The target is a GP-PDE domain-containing protein from Bdellovibrionales, and the sequence here may be just one domain of it. The site is a lysine-rich patch of helix and neighboring loops, and the binder is a nanobody.

Target sequence: MQYIKHRINSLVELEKLPEGLGAELDLRAKSDSIYIHHDPFQSGDDFEDYLKLWVSRKRGTLILNTKEDGLEEEVLNLLGKYSVKDFFFLDTAFPTLVKWSLRKAEKRFAVRISEYEDIQVLNHFRAKLDWVWLDSFSGLPASPEILKQLNGFKVCLVSPELQSYAPEKIQEFKEQLGGYLDAVCTKLPEEWGWQK

Starting nanobody: QVQLVESGGGLVQAGGSLRLSCAASGFTYSILVMRWYRQAPGKEREWVAAILSDGVSTYYADSVKGRFTISRDNAKNTVYLQMNSLKPEDTAVYYCNVETPVSPFYREDYWGQGTQVTVSA

Structure prediction before any mutation:
Amino acid sequence: MQYIKHRINSLVELEKLPEGLGAELDLRAKSDSIYIHHDPFQSGDDFEDYLKLWVSRKRGTLILNTKEDGLEEEVLNLLGKYSVKDFFFLDTAFPTLVKWSLRKAEKRFAVRISEYEDIQVLNHFRAKLDWVWLDSFSGLPASPEILKQLNGFKVCLVSPELQSYAPEKIQEFKEQLGGYLDAVCTKLPEEWGWQK
Amino acid sequence: QVQLVESGGGLVQAGGSLRLSCAASGFTYSILVMRWYRQAPGKEREWVAAILSDGVSTYYADSVKGRFTISRDNAKNTVYLQMNSLKPEDTAVYYCNVETPVSPFYREDYWGQGTQVTVSA
């Protein structure tokens, strides 16, 4: 299972990321560059500088949360420049997700599944996208029947502490969901069993 | 076949200097990044420094910043680690690591056999 550290949004934070861990970060555009920040109307570190630091050490999967629509081509060009291949885009607007899966044949995107999405949406993306972003807002994210339908995708779980659950909820999610997961996005990788 | 050969290790007194080299051969594609790691007895292997294919983008662990300098010769596929102001805590086996594409879709990293650096008090 891949352990992906949530919201590594600066060069300083990335410098502290242990080897082998993945990272999730938030991307925005300003003028002619891509920078890193969760919130609008802010400044942040340059994404190309982040990628240079990324490849300087051994890493896990990179999750690219694009906070603005239309960044994908420029981000893919930069990823290609540094030969970063193990990544996926997150929170892509639905028309853009359809564009890239159907017309561009780029599979490294996630479709989100939670207690609020109909699982049938997933069937439109089979063999067209690689990842499911498994999210939860009010309980366990999926029944056992739904979890079996995720077969054929790589599954990344949103760890419960990211959705305002108490950290002890991680043990319940680990016990109920762990057999279905390829990755977890978390602030607490040690609680998921990661060892340095 | 792919080979990484480290050299330049040895015994040196504290405050001294050593220069490590790692020659890489047998690669089909350009080497994307060259790195140094070290492992002291009873400790986990730790990253020391990296240099990207541009020859100027360099990164260092905090414990070696200002004392160690990484460089590379792309024509020879060789990476160097100039180690100055050596301390007893720098005593370790130093490993060369390189990362390169092996196909359009895959990258692999390769490790040298290591070279011993011993810094006496």

All the structures and binding outcomes that follow are computed, and none has been measured. Numbering runs sequentially along each chain rather than by an antibody scheme.

At the start, the nanobody's CDR1 and CDR2 loops meet the target helix around Lys52 to Ser56, while CDR3 reaches target Lys58 and Ser83. The framework also takes part, through Tyr37, Trp47 and Trp111. Each variant makes substitutions in the incumbent, the best nanobody so far.

What does Tyr59Arg do in CDR2, where the tyrosine lies against target Lys52, Leu53 and Ser56?

Prediction: The variant scores far below the starting design, and no reliable binding pose emerges. A flat ring probably suits this helix face better than a flexible, positive side chain next to a lysine.

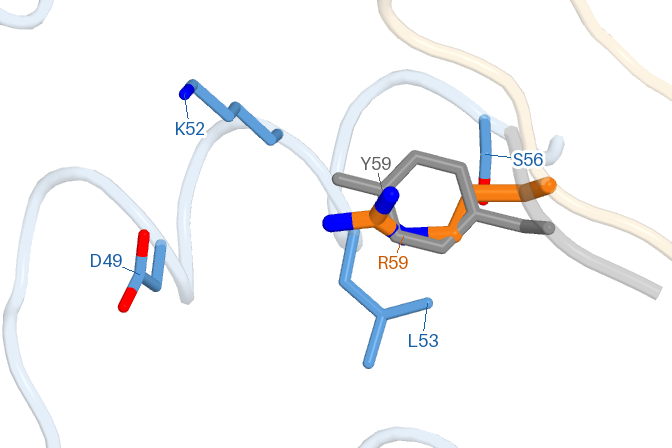
Tyr59Arg, with the old side chain in gray, the new one in orange and target Asp49, Lys52, Leu53 and Ser56 in blue. Each close-up shows one of several predicted models, with close polar atoms joined by dashes; the text counts only contacts that most of the models share.

How about Ser57His/Tyr59Asp? This puts a negative charge in the same tyrosine's place and replaces a CDR2 serine that grazes target Lys52.

Prediction: The modelled interface deteriorates sharply, leaving the nanobody's placement uncertain. The two effects cannot be separated, but aspartate may be too small and polar to cover the helix as the ring does.

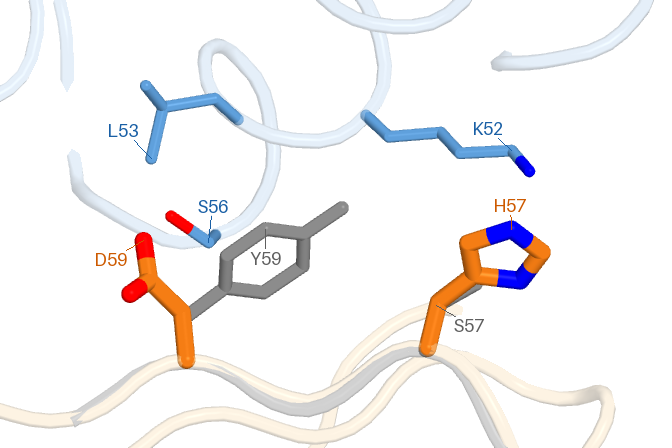
Ser57His/Tyr59Asp overlaid on the incumbent's pose, beside target Lys52, Leu53 and Ser56.

What happens with Tyr59Asp/Pro104Ser, which replaces the helix-facing tyrosine along with a CDR3 proline that brushes target Lys85?

Prediction: This pair lands far below the incumbent, with no dependable pose. The proline change may contribute, but lost tyrosine packing is the simplest explanation for all three results at position 59.

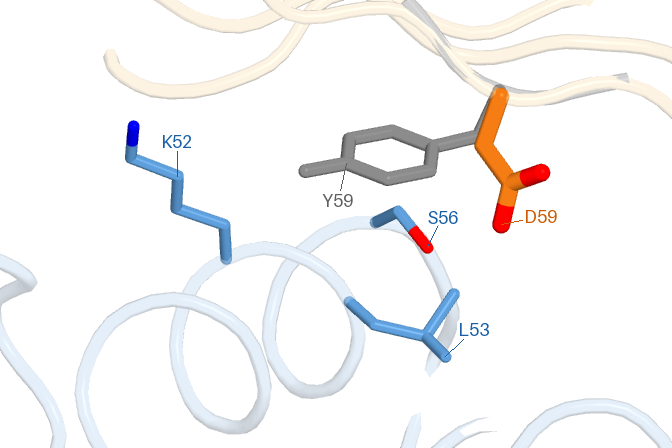
Tyr59Asp superimposed on the incumbent's pose, with target Lys52, Leu53 and Ser56.

What comes of Ser103Gly, at a CDR3 serine with no lasting target contact?

Prediction: The variant scores above the starting design and becomes the incumbent. Gly103 only grazes target Lys85, and binder Leu32 and Arg107 lose their packing against target Ser83, so contacts do not explain the gain. Glycine may let the loop adopt a more suitable backbone shape.

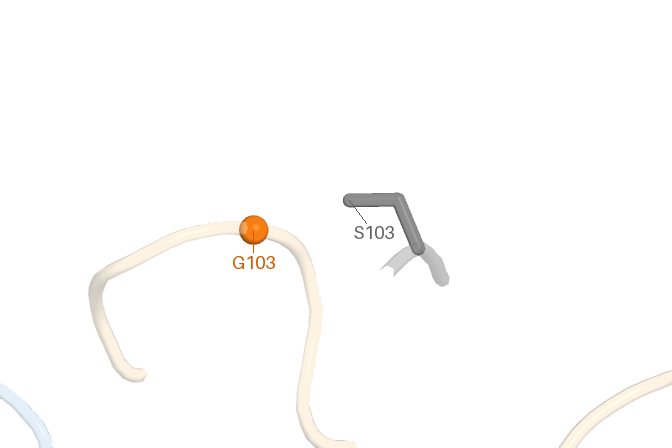
Ser103Gly, with the old binder laid onto the new pose and no target residue near enough to draw.

How does Arg35Tyr/Leu52Val fare? Binder Arg35, in CDR1, hydrogen-bonds to the backbone of target Val55 and Ser56 and rests against Ser56 and Arg57. Binder Leu52, in CDR2, leans on target Lys52 and Val55.

Prediction: It falls far below the incumbent and has no convincing pose. Tyrosine probably cannot reproduce arginine's hydrogen bonds, and the shorter valine may leave a gap.

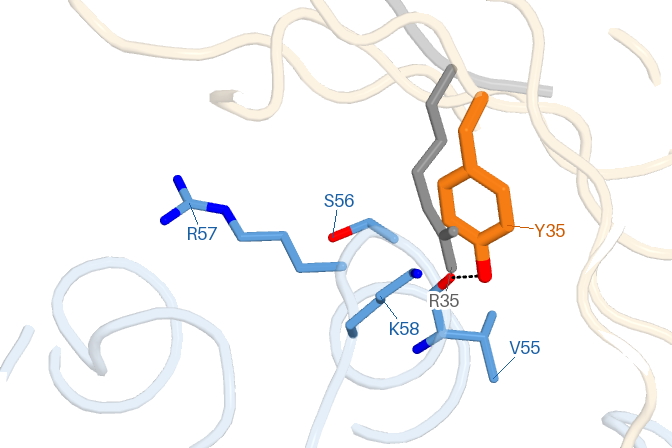
Arg35Tyr beside target Val55, Ser56, Arg57 and Lys58.

What if CDR2 takes two large rings, as in Leu52Trp/Ser57Trp? The leucine sits against target Lys52 and Val55, and the serine just reaches that lysine.

Prediction: The modelled interface deteriorates severely, and the complex is no longer placed with confidence. Two tryptophans may crowd the helix, though either alone could be responsible.

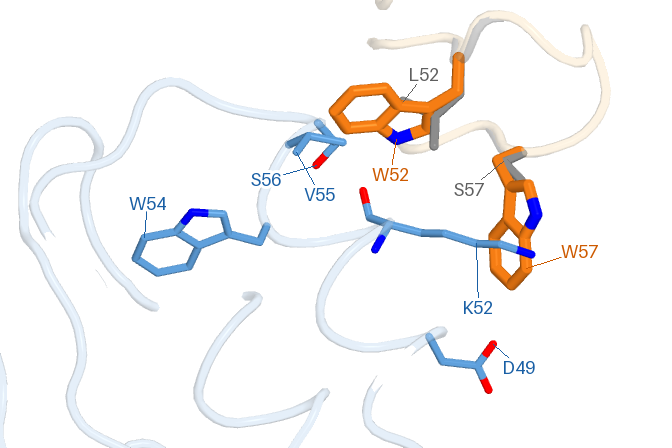
Leu52Trp/Ser57Trp overlaid on the incumbent's pose, near target Asp49, Lys52, Trp54, Val55 and Ser56.

Where does Arg35His/Asp109Gln land? The arginine bonds to the target backbone at Val55 and Ser56, while CDR3's Asp109 forms a salt bridge with target Lys58.

Prediction: Far below the incumbent, without a trustworthy pose. Histidine has less reach than arginine and glutamine lacks aspartate's charge, so both interactions may suffer.

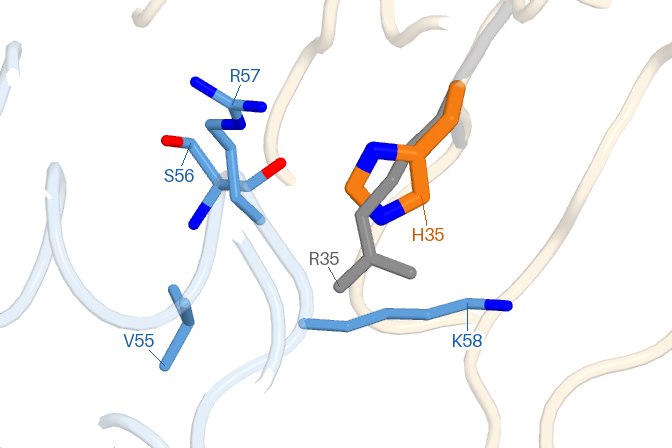
Arg35His laid onto the incumbent's pose, with target Val55 through Lys58.

What is the effect of Arg35Tyr/Leu52Pro, which replaces the backbone-bonding arginine and the leucine resting on target Lys52 and Val55?

Prediction: The modelled interface deteriorates greatly, and no clear binding arrangement appears. Besides the likely loss of arginine's hydrogen bonds, proline could distort the CDR2 backbone.

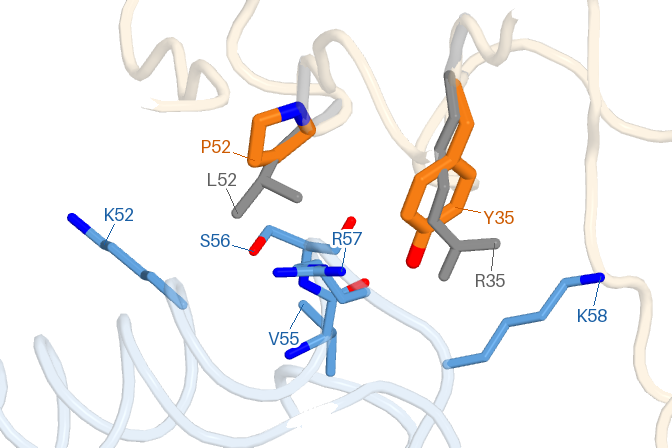
Arg35Tyr/Leu52Pro superimposed on the incumbent's pose, beside target Lys52 and Val55 through Lys58.

How does CDR3 respond to Tyr106Leu? In the incumbent, this tyrosine hydrogen-bonds to the backbone of target Ser83 and lies against Val84.

Prediction: The variant scores about level with the incumbent, which stays. Leu106 makes only a glancing contact with target Lys85, suggesting that the tyrosine's interactions add little overall. A hydrogen bond can be worth little when water offers a similar one.

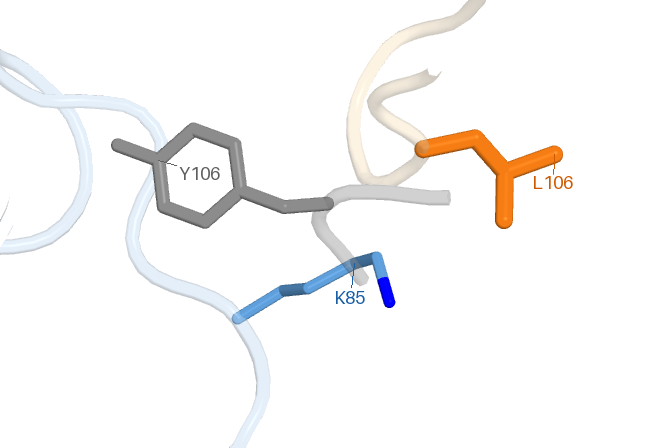
Tyr106Leu near target Lys85, with the old binder laid onto the new pose.

What about Arg35Phe/Leu52Lys? A nonpolar ring replaces the arginine bonded to target Val55 and Ser56, and a positive charge replaces the leucine touching target Lys52 and Val55.

Prediction: The variant scores far below the incumbent, and its pose is unresolved. Phenylalanine's side chain cannot donate hydrogen bonds and the new lysine may repel the target's, so either could explain the drop.

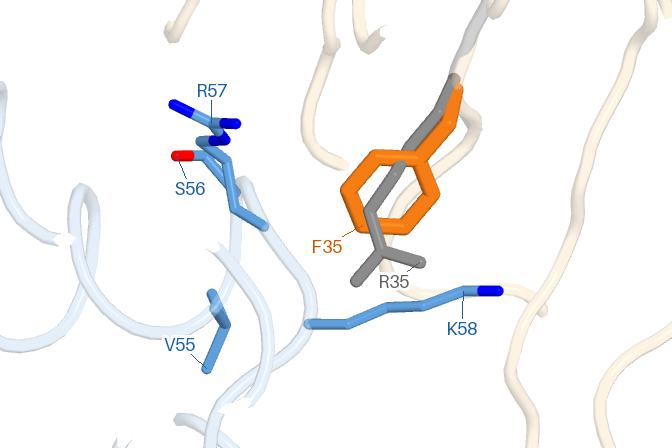
Arg35Phe overlaid on the incumbent's pose, next to target Val55 through Lys58.

What does Arg35Asn do by itself, putting a smaller polar side chain where arginine meets target Val55, Ser56 and Arg57?

Prediction: The modelled interface deteriorates sharply, with no reliable pose. Here the loss traces to position 35 alone. Asparagine can donate hydrogen bonds, so arginine's reach and broad, charged tip are probably what suit the backbone at the end of this helix.

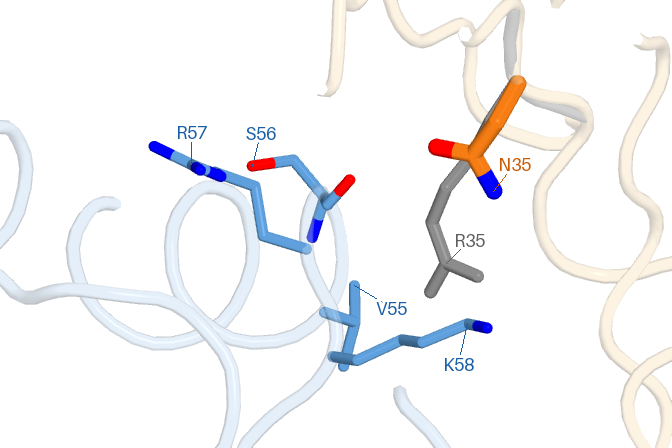
Arg35Asn laid onto the incumbent's pose, alongside target Val55 through Lys58.

How does Thr100Val/Phe105Tyr compare? Both positions are in CDR3, where the threonine has no persistent target contact and the phenylalanine skims target Lys85.

Prediction: The modelled interface improves, and both substitutions join Ser103Gly in the incumbent. Tyr105 rests against target Arg108 and hydrogen-bonds to Asp130, while binder Pro101 gains packing against target Lys85. The added hydroxyl is a plausible cause, but Val100, though still without steady contact, could help shape the loop.

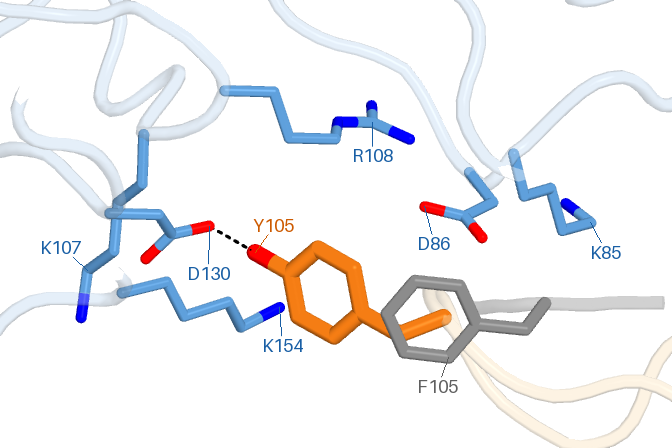
Phe105Tyr among target residues including Lys85, Arg108 and Asp130.

What follows from Pro101Lys/Asp109Glu? The proline now sits against target Lys85, and the aspartate pairs with target Lys58.

Prediction: The variant drops far below the incumbent and cannot be confidently positioned. Lysine may loosen the loop and bring like charges together, while glutamate's extra length could misalign the salt bridge. Neither effect is isolated.

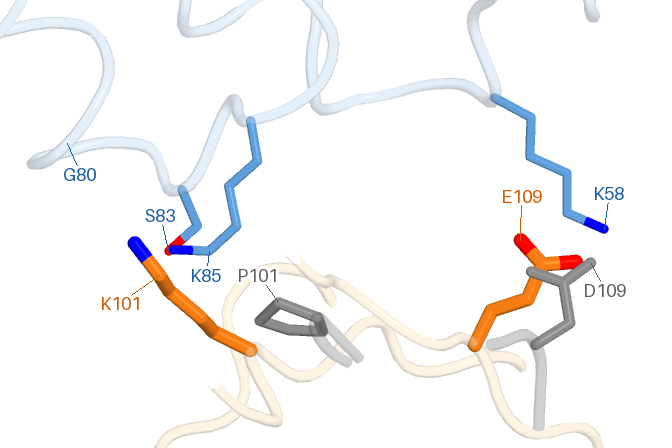
Pro101Lys/Asp109Glu overlaid on the incumbent's pose, with target Lys58, Gly80, Ser83 and Lys85.

What if a positive charge moves along CDR3, through Pro104Lys/Arg107Ser? The proline lightly touches target Lys85 and Arg108, and the binder's arginine brushes target Ser83.

Prediction: This variant scores above the incumbent and replaces it. Lys104 forms a salt bridge with target Glu106. It also makes a backbone hydrogen bond to target Arg108 and lies against it, despite their like charges. Ser107 only grazes target Ser83 and Lys85.

Elsewhere, binder Gly103 gains a backbone hydrogen bond to target Lys85 as binder Pro101 loses its packing there, and framework Trp47 settles against target Ser56. The new polar contacts probably outweigh the repulsion, though credit belongs to the pair.

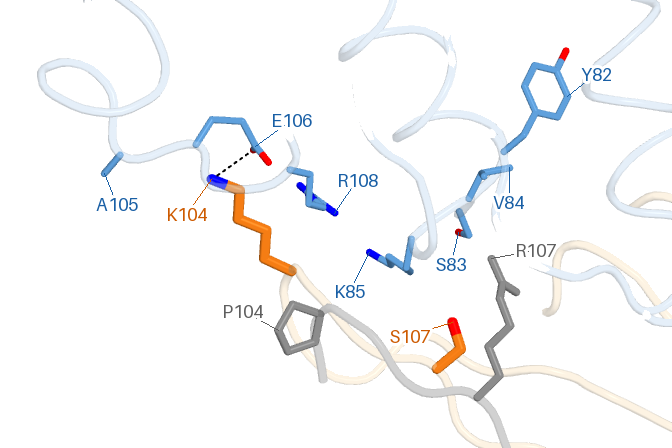
Pro104Lys/Arg107Ser with target residues including Ser83, Lys85, Glu106 and Arg108.

What does Ser57Asp do, placing an acid where the CDR2 serine just reaches target Lys52?

Prediction: The result is essentially a tie, so the substitution is not kept. Asp57 presses against target Lys52 and forms a salt bridge with it, but binder Leu52 loses its contact with target Tyr82. The changes may cancel, or an exposed salt bridge may simply add little.

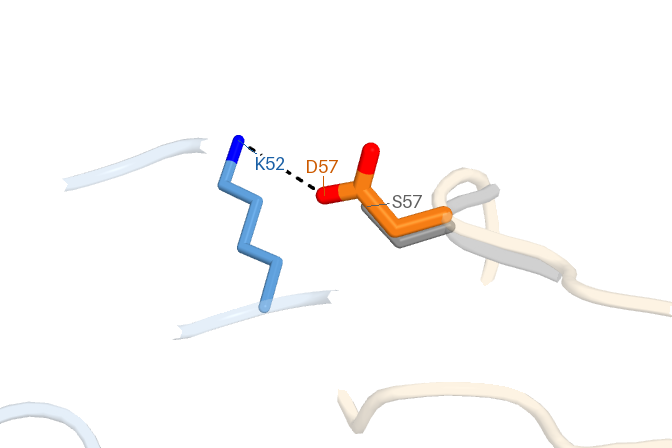
Ser57Asp beside target Lys52.

The best design overall carries Thr100Val/Ser103Gly/Pro104Lys/Phe105Tyr/Arg107Ser, all in CDR3. It scores far above the start, and its interface is predicted with confidence.

Final nanobody: QVQLVESGGGLVQAGGSLRLSCAASGFTYSILVMRWYRQAPGKEREWVAAILSDGVSTYYADSVKGRFTISRDNAKNTVYLQMNSLKPEDTAVYYCNVEVPVGKYYSEDYWGQGTQVTVSA

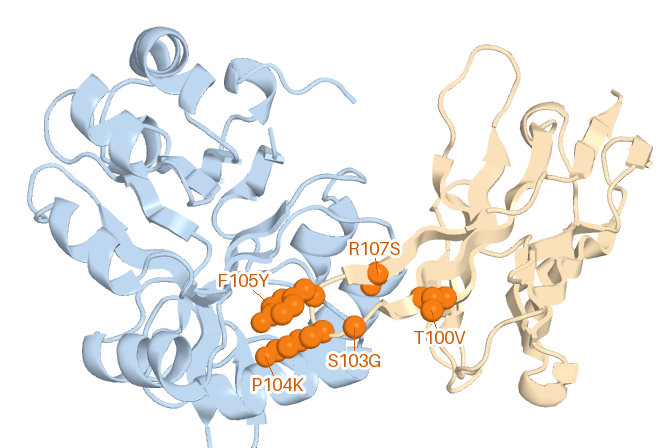
The final complex, with the target in pale blue, the binder in pale orange and side chains that differ from the start as orange spheres.

For this target, the predictions favor preserving the contacts around the helix. That means a long hydrogen-bond donor, binder Arg35, reaching the backbone of target Val55 and Ser56, and an aromatic ring, binder Tyr59, across target Lys52, Leu53 and Ser56. The favored design also keeps a medium-sized hydrophobic Leu52 and an acidic Asp109 paired with target Lys58, although neither binder position is changed alone. Framework Tyr37, Trp47 and Trp111 add aromatic contacts whose importance is untested.

In CDR3, the predictions favor a flexible Gly103 near target Lys85, a positive Lys104 reaching target Glu106 and an aromatic Tyr105 against target Arg108, accompanied by binder Val100 and Ser107. They argue against replacing binder Arg35 or putting a charge at position 59. More tentatively, they disfavor bulky rings at binder positions 52 and 57, and lysine at 52 or 101, close to the target's own lysines.